Scientist: The target is dTTP/UTP pyrophosphatase from a Tissierellia bacterium: MNNIVLASASPRRIEMLKKFNIEPIIMKPNIIEKVSTKGNVEETSMALAFEKARDIYNKLNGNEIIMAFDTLVSYNGQLLGKPEDEEDAINMLKLLSGKKHIVVTGLSLMQAGTNIKVIDFEKTYVKFRELDNKKIENYIKTEEYKDKAGAYGIQGIGGALVEEIYGCYFNVVGLPLYRLDILLDKHFDIRLI

The starting minibinder is: MKTRTVEANGKRKEFPFDVVKDDDGRNVLVLTDIVDVDDDDDDDDDDDAIRAFLLFFILYFRR

Predicted structure:
Amino acid sequence: MNNIVLASASPRRIEMLKKFNIEPIIMKPNIIEKVSTKGNVEETSMALAFEKARDIYNKLNGNEIIMAFDTLVSYNGQLLGKPEDEEDAINMLKLLSGKKHIVVTGLSLMQAGTNIKVIDFEKTYVKFRELDNKKIENYIKTEEYKDKAGAYGIQGIGGALVEEIYGCYFNVVGLPLYRLDILLDKHFDIRLI
Amino acid sequence: MKTRTVEANGKRKEFPFDVVKDDDGRNVLVLTDIVDVDDDDDDDDDDDAIRAFLLFFILYFRR
């Protein structure tokens, strides 16, 4: 049985995998994460997930199964990664207020010691409620916006910002469980359930 | 197996790949290598070439 390596330090991804009795070896990739505000969201998320997985893959040769992810938000042709500071987060929330946006998580699965590199993405549509300045200020005070694409987290307090979704909820959290299970089963004979 | 050649920053790279349908009939990319056609790689060339290749895959194989 092959060891599983997660090329991510994300507490949300680690915590979610533990629910399936998967405690992967955590290895933080060392890559430059370039996100152009005008780039294609699917391509960018796939590229970043692939680069993260490849960085760890190049360091291993024991038949480990490596998984990496990258989550981006896209609205009106504009890619929104993690906010740079509080003001950037406020601007992102104002931009998304009352609108439908897209959350895309790229994922890449590789096996050390083989040439197999699987690359895919999952997409979910999210509608924000209308946000007045007071709601935005209150959400920013929670500090939950930090280190999250689009300056919000649906799993926590940010769930109150979301009016509805179409697609995979766990994709919005950053770990598309359905897509991951399908790919693990198809390519590596591993199942979450 | 398929191969796509991509040119970025005056350098050519080959992407040997497969497209595998999953249980939902969705096309999934399986990449096996990235091969320099010209005699030297460049870190910037690799990044741009990967992005161009992935855009090609999305446009031609995903709905």
């Amino acid at each position: 049985m092959n060891n599983i390596v997660l090329a991510s330090a994300s507490p949300r991804r680690i915590e979610m995998l533990k629910k399936f009795n998967i405690e992967p070896i955590i290895m933080k990739p060392n890559i430059i994460e370039k996100v152009s505000t005008k780039g294609n969201v699917e391509e960018t998320s796939m590229a970043l997930a692939f680069e993260k997985a490849r960085d760890i893959y190049n360091k291993l040769n024991g038949n480990e199964i490596i998984m990496a992810f990258d989550t981006l938000v896209s609205y009106n042709g504009q890619l929104l990664g993690k906010p740079e500071d509080e003001e950037d987060a406020i601007n992102m929330l104002k931009l998304l207020s009352g609108k439908k946006h897209i959350v895309v998580t790229g994922l890449s699965l590789m096996q050390a010691g083989t040439n197999i590199k699987v690359i895919d993405f999952e997409k979910t549509y999210v509608k924000f409620r209308e946000l007045d300045n007071k709601k935005i200020e209150n959400y920013i005070k929670t500090e939950e916006y930090k280190d999250k694409a689009g300056a919000y987290g649906i799993q926590g307090i940010g769930g109150a910002l979301v009016e509805e979704i179409y697609g995979c909820y766990f994709n919005v959290v950053g770990l598309p469980l359905y897509r991951l299970d399908i790919l693990l089963d198809k390519h590596f004979d591993i199942r979450l359930i | 197996m398929k191969t796509r050649t991509v040119e970025a920053n005056g350098k050519r790279k080959e992407f040997p790949f497969d497209v595998v349908k999953d249980d939902d009939g969705r096309n999934v990319l399986v990449l096996t290598d990235i091969v320099d056609v010209d005699d030297d790689d460049d870190d910037d060339d690799d990044d741009d070439a990967i992005r161009a290749f992935l855009l090609f895959f999305i446009l031609y194989f995903r709905r």

Colleague: All structures and binding effects here are model predictions, not experimental findings.

Scientist: How would you categorise L31E+T32S: affinity-enhancing, reducing or neutral?

Colleague: Strongly affinity-reducing, by prediction, with no reliable binding pose. The binder's Leu31 packs against the target's Phe50 and Ile119 and makes a backbone hydrogen bond to Lys117, while Thr32 only grazes the target. Burying a charged glutamate in that oily patch is the likelier problem.

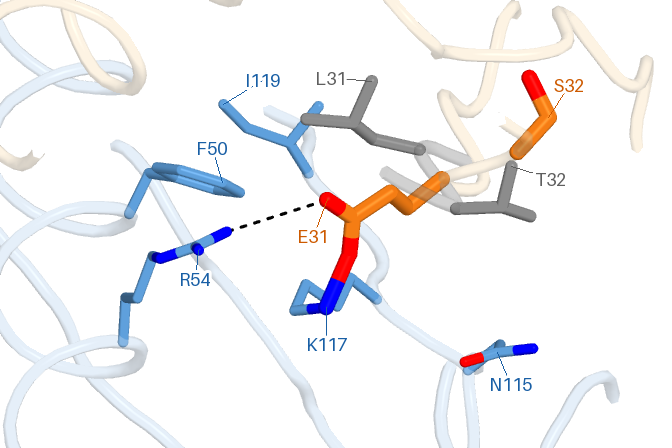
L31E+T32S near target Phe50, Lys117 and Ile119, with old side chains gray, new ones orange and target residues blue. Throughout, dashed lines are the polar contacts of just the one model drawn; the text goes by what most predictions agree on, which may be fewer bonds.

Scientist: If we swap in L29V+R51L, does the binder hold on differently?

Colleague: Yes, its predicted hold is far weaker. Val29 keeps its contacts with target Ile119. Leu51 still touches target Glu43 and Ala47, but loses arginine's salt bridge to Glu43 and hydrogen bond to the Lys34 backbone. Those polar losses may be responsible, though neighbouring helix contacts shift too.

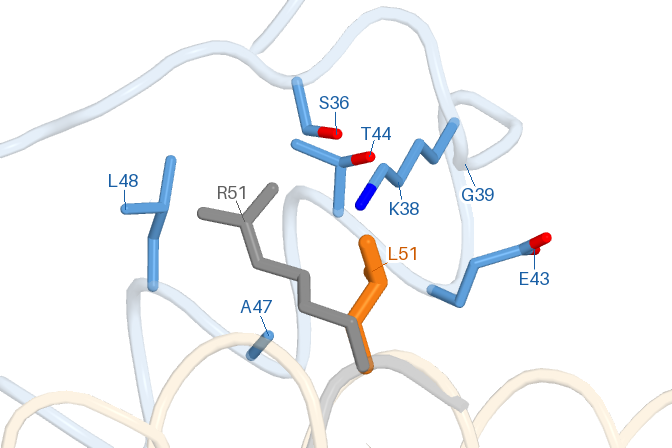
R51L beside target Glu43, Thr44 and Ala47.

Scientist: Is binding lost with K21M+I58Q?

Colleague: Yes, predicted binding declines sharply. Binder position 21 hardly reaches target Lys186 either way. Ile58 rests on target Glu42, Glu43 and Met46, whereas glutamine keeps only Glu42 and adds Phe121. A polar amide probably suits this largely greasy spot poorly.

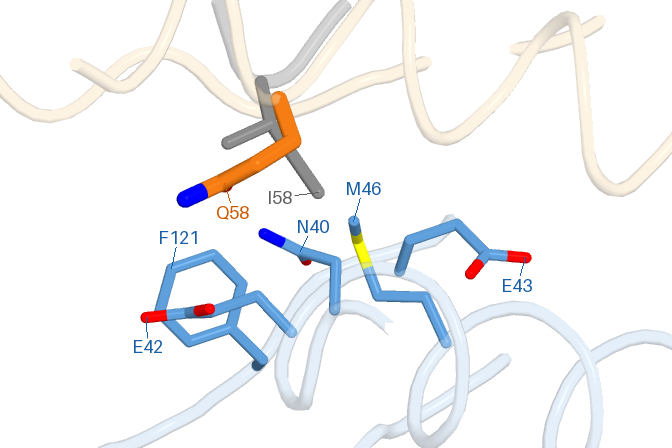
I58Q among target Glu42, Glu43, Met46 and Phe121.

Scientist: Does binding get worse or better with I34V+I50V?

Colleague: Worse, the model suggests. Both binder isoleucines lean on target Phe50. Valine is one carbon shorter, and although Val50 still reaches the ring, Val34 loses steady contact. Thinner cover over that ring could explain the drop.

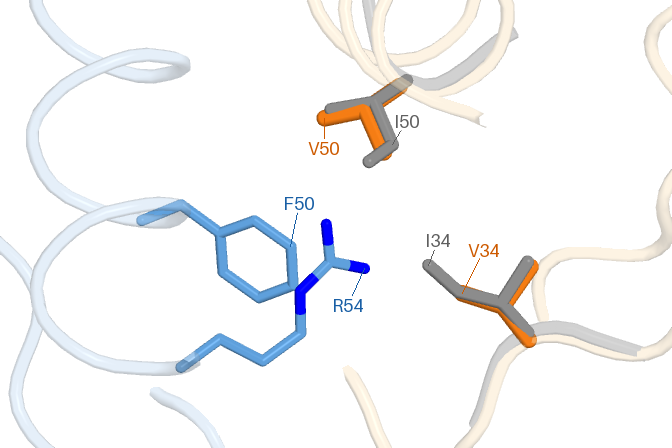
I34V+I50V with target Phe50 and Arg54.

Scientist: Which category does R26Y+D46N fall into?

Colleague: It is predicted to reduce affinity greatly, leaving no dependable pose. The binder's Arg26 pairs with target Glu122, despite lying near the like-charged Arg179, and its Asp46 pairs with target Arg54. Neutral replacements can form neither salt bridge, but their effects cannot be separated.

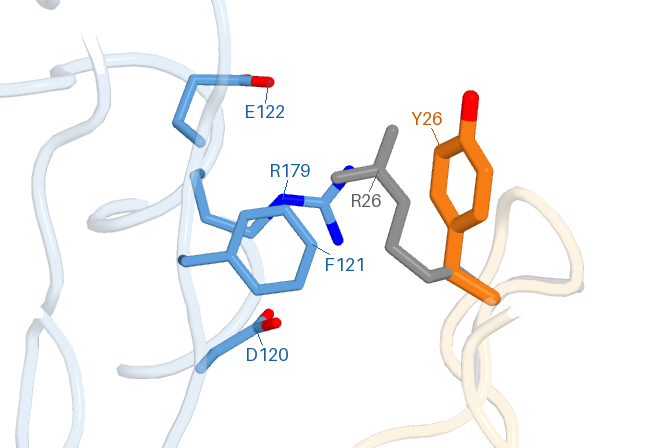
R26Y near target Asp120, Glu122 and Arg179.

Scientist: Does swapping in D22P+R26Q+D46N change the hold?

Colleague: Yes, the computed hold is much poorer, and the placement is again uncertain. The same two charges go, along with binder Asp22, which pairs with target Arg179. Proline also lacks a backbone NH and may disrupt that binder strand.

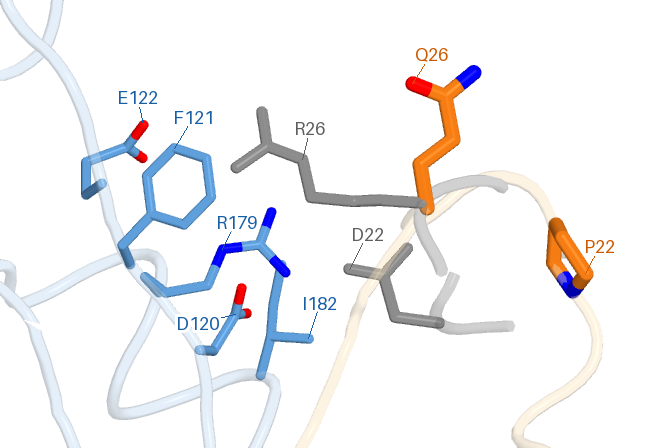
D22P+R26Q overlaid on the earlier pose, near target Glu122, Arg179 and Ile182.

Scientist: Do we lose binding with D22S+R26H+R62W?

Colleague: Yes, it is expected to decline, though the binder stays docked. Ser22 only brushes target Arg179 and Ile182. His26 exchanges the Glu122 salt bridge for hydrogen bonds to target Asp120 and the Phe121 backbone. Trp62 keeps arginine's packing on Phe121 but not its pairing with Asp120. The new hydrogen bonds apparently fail to replace the lost charge pairs.

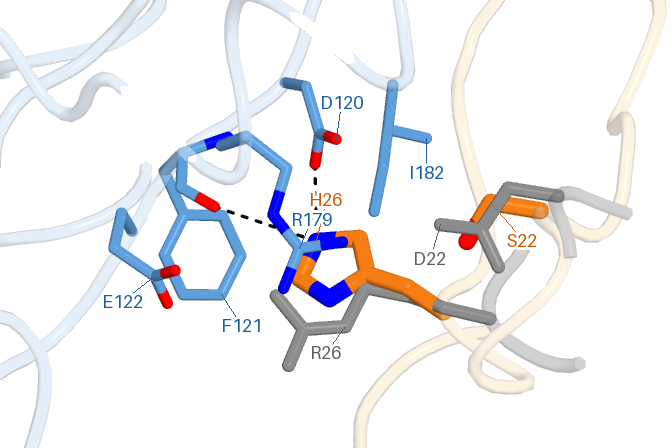
D22S+R26H near target Asp120, Phe121, Glu122 and Arg179.

Scientist: Is L31N+D44P+I50A better or worse?

Colleague: Far worse in the prediction, with no convincing pose. Binder Asp44 has no steady target contact, but Leu31 and Ile50 both cover target Phe50. Making one polar and the other tiny plausibly dismantles that hydrophobic cluster, and proline could also alter the loop.

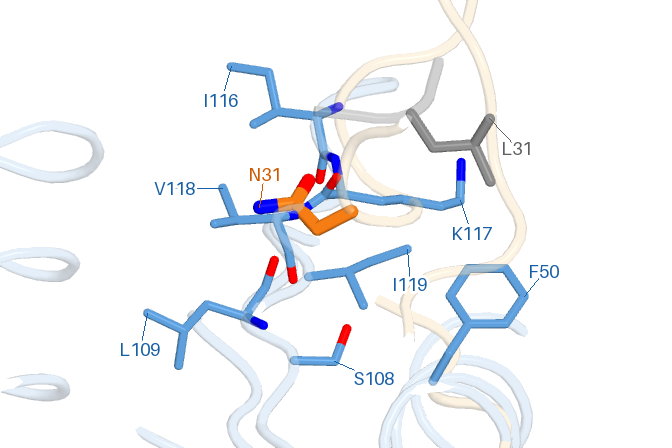
L31N overlaid on the earlier pose, near target Phe50, Lys117 and Ile119.

Scientist: How would you classify D22H+I50R?

Colleague: As a large predicted loss of affinity, without a trustworthy pose. His22 gives up the negative charge facing target Arg179. Arg50 would bring a positive charge to target Phe50, close to its Arg54. Either could be damaging.

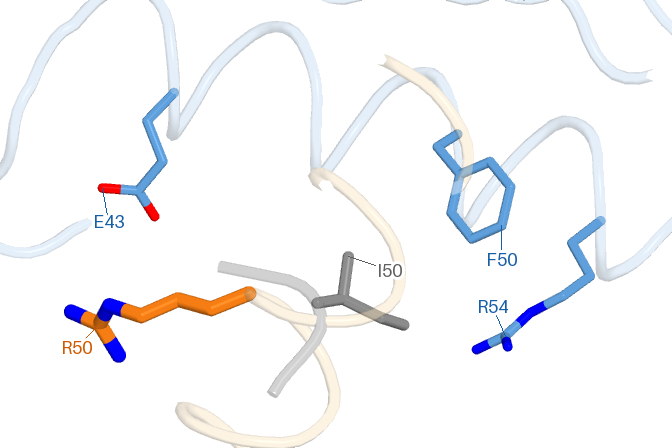
I50R overlaid on the earlier pose, near target Phe50 and Arg54.

Scientist: With D18L+D47N+I58L, does the binder hold on any differently?

Colleague: Yes, it is predicted to hold on better, and this becomes the working design. Asn47 removes a negative charge near target Glu51, probably easing repulsion. Leu58 stays hydrophobic, keeping target Glu42 and Glu43 while trading Met46 for Phe121. Binder position 18 makes no steady contact. Elsewhere, binder Arg26 gains bonds to Asp120 and the Phe121 backbone. No single mutation can take the credit.

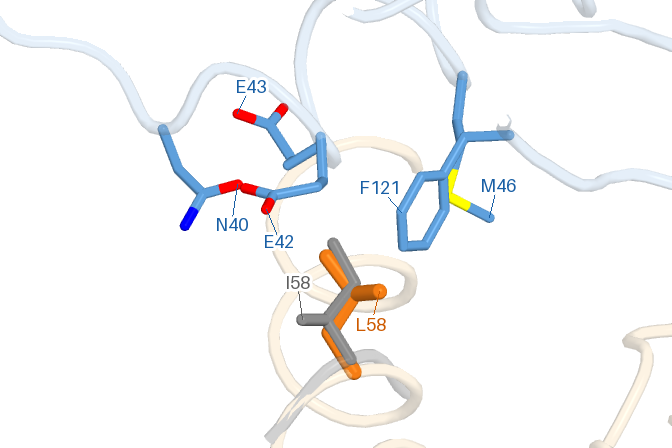
I58L among target Glu42, Glu43, Met46 and Phe121.

Scientist: Is binding lost if we add M1P+K21E+I50F?

Colleague: Yes, modelled binding falls below the working design's. Binder positions 1 and 21 have little or no target contact. The new phenylalanine reaches target Ala47 and Ile119 as well as Phe50, but binder Asp46 loses its salt bridge to Arg54, and Arg51 its hydrogen bond to Lys34. The larger ring may nudge the helix out of place.

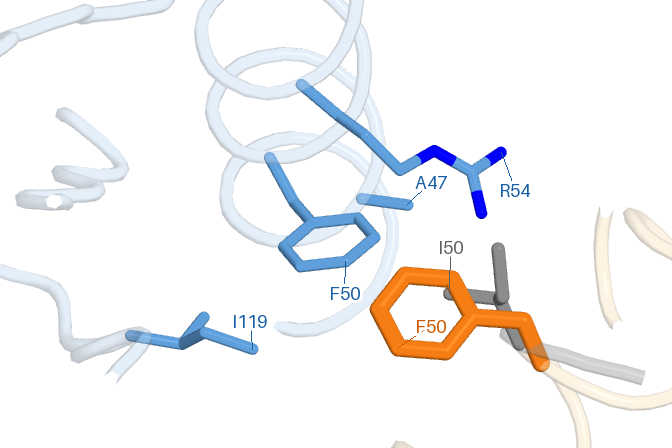
I50F near target Ala47, Phe50, Arg54 and Ile119.

Scientist: Does T32L+I50F make binding worse or better?

Colleague: Much worse, by prediction, and no pose is reliable. Binder Thr32 only skims target Asn115 and Lys117. Crowding by the new ring is again possible, but I50F stayed docked in the previous step, so the contacts do not explain a drop this large.

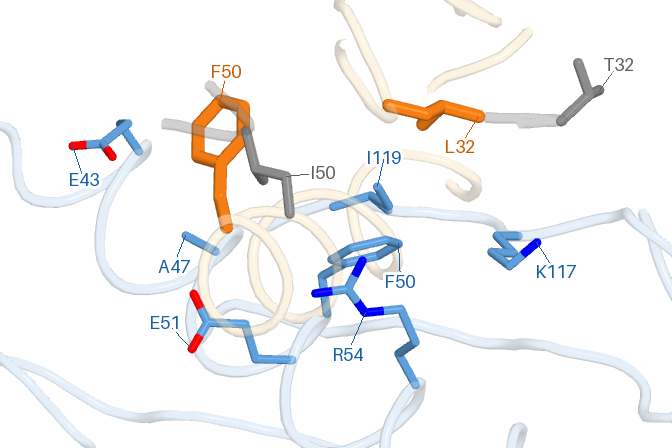
T32L+I50F overlaid on the earlier pose, near target Phe50, Lys117 and Ile119.

Scientist: What category fits T32H+L54F+L55H?

Colleague: Roughly affinity-neutral in the model, so the working design stands. His32 settles against target Asn115. Phe54 keeps leucine's contacts with target Met46, Ala47 and Ile119 and adds Phe50. His55 leaves target Asn40 but hydrogen-bonds to Glu43. Meanwhile binder Arg51 loses its bond to Lys34, so gains and losses may cancel.

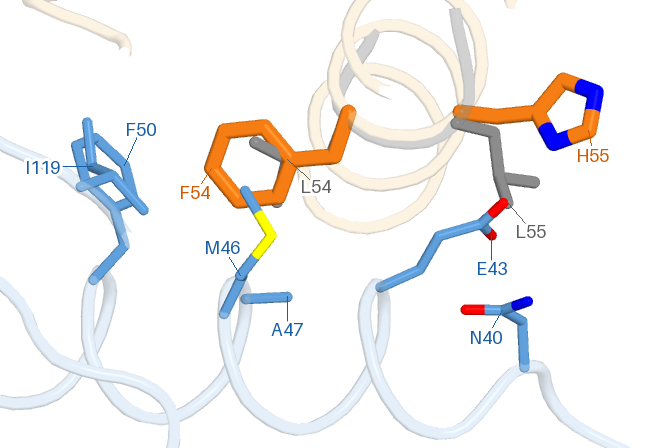
L54F+L55H near target Glu43, Met46, Phe50 and Ile119.

Scientist: If we swap in E14R+T32L, does the hold change?

Colleague: Yes, the predicted hold improves, and both mutations join the working design. The contacts do not show why: binder position 14 has no steady partner, and Leu32, like threonine, just grazes target Asn115 and Lys117. T32L also appeared in the much poorer pairing with I50F, so its effect alone is unknown.

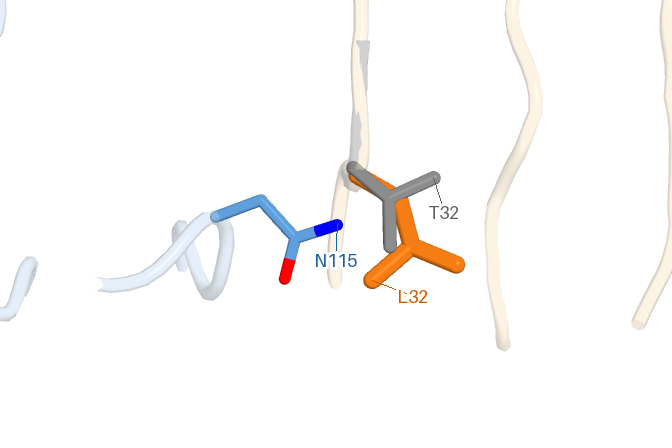
T32L beside target Asn115.

Scientist: Is binding lost with R26Y+L31D+L58I?

Colleague: Yes, predicted binding drops steeply, with no credible pose. Tyr26 forfeits the salt bridge to target Glu122, and Asp31 puts a charge against target Phe50 and Ile119, echoing L31E. Ile58 merely restores the starting residue, making it the least likely cause.

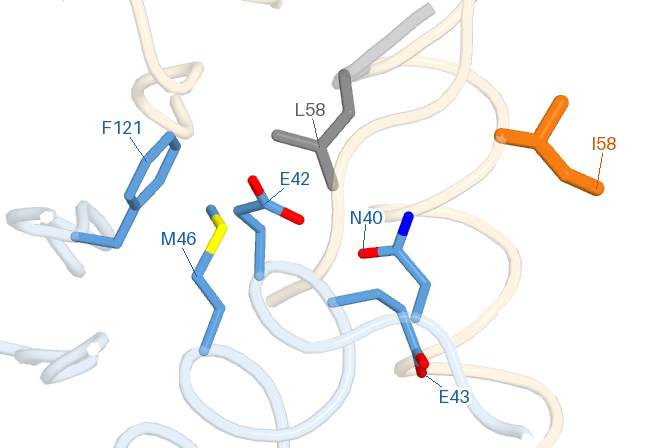
L58I overlaid on the earlier pose, near target Glu42, Met46 and Phe121.

Scientist: Which design is best overall?

Colleague: The one carrying E14R+D18L+T32L+D47N+I58L, whose interface is confidently modelled and whose predicted binding beats the start: MKTRTVEANGKRKRFPFLVVKDDDGRNVLVLLDIVDVDDDDDDDDDNDAIRAFLLFFLLYFRR

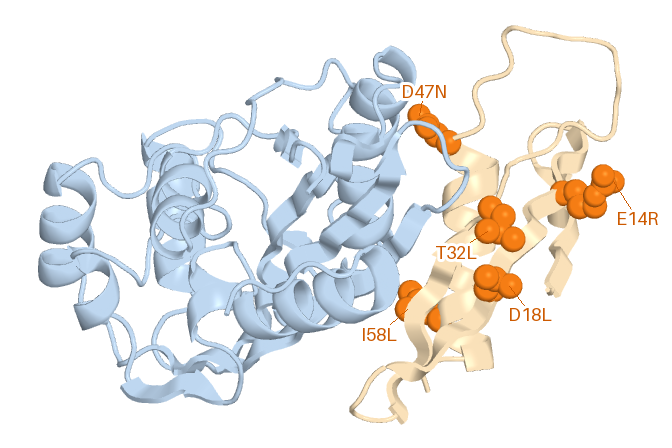
The final complex, with the target pale blue, the binder pale orange and side chains changed from the start as orange spheres.

Scientist: What does this target want from a binder?

Colleague: The predictions favor a hydrophobic core around the target's Phe50, Ile119 and Met46, supplied by the binder's Leu31, Ile34, Ile50, Leu54 and Leu58. Binder positions 29 and 31 anchor a strand through backbone hydrogen bonds to target Ile119 and Lys117.

Around that core, they favor complementary charges: binder Asp22 and Asp24 facing target Arg179, Asp46 facing Arg54, Arg26 facing Glu122, Arg51 facing Glu43, and Arg62 facing Asp120. A neutral residue at binder position 47, near target Glu51, may also help.

They argue against polar or charged side chains at binder positions 31 and 58, shrinking Ile34, resizing or charging Ile50, and removing salt bridges. Since every step combines mutations, these preferences for individual positions remain inferences.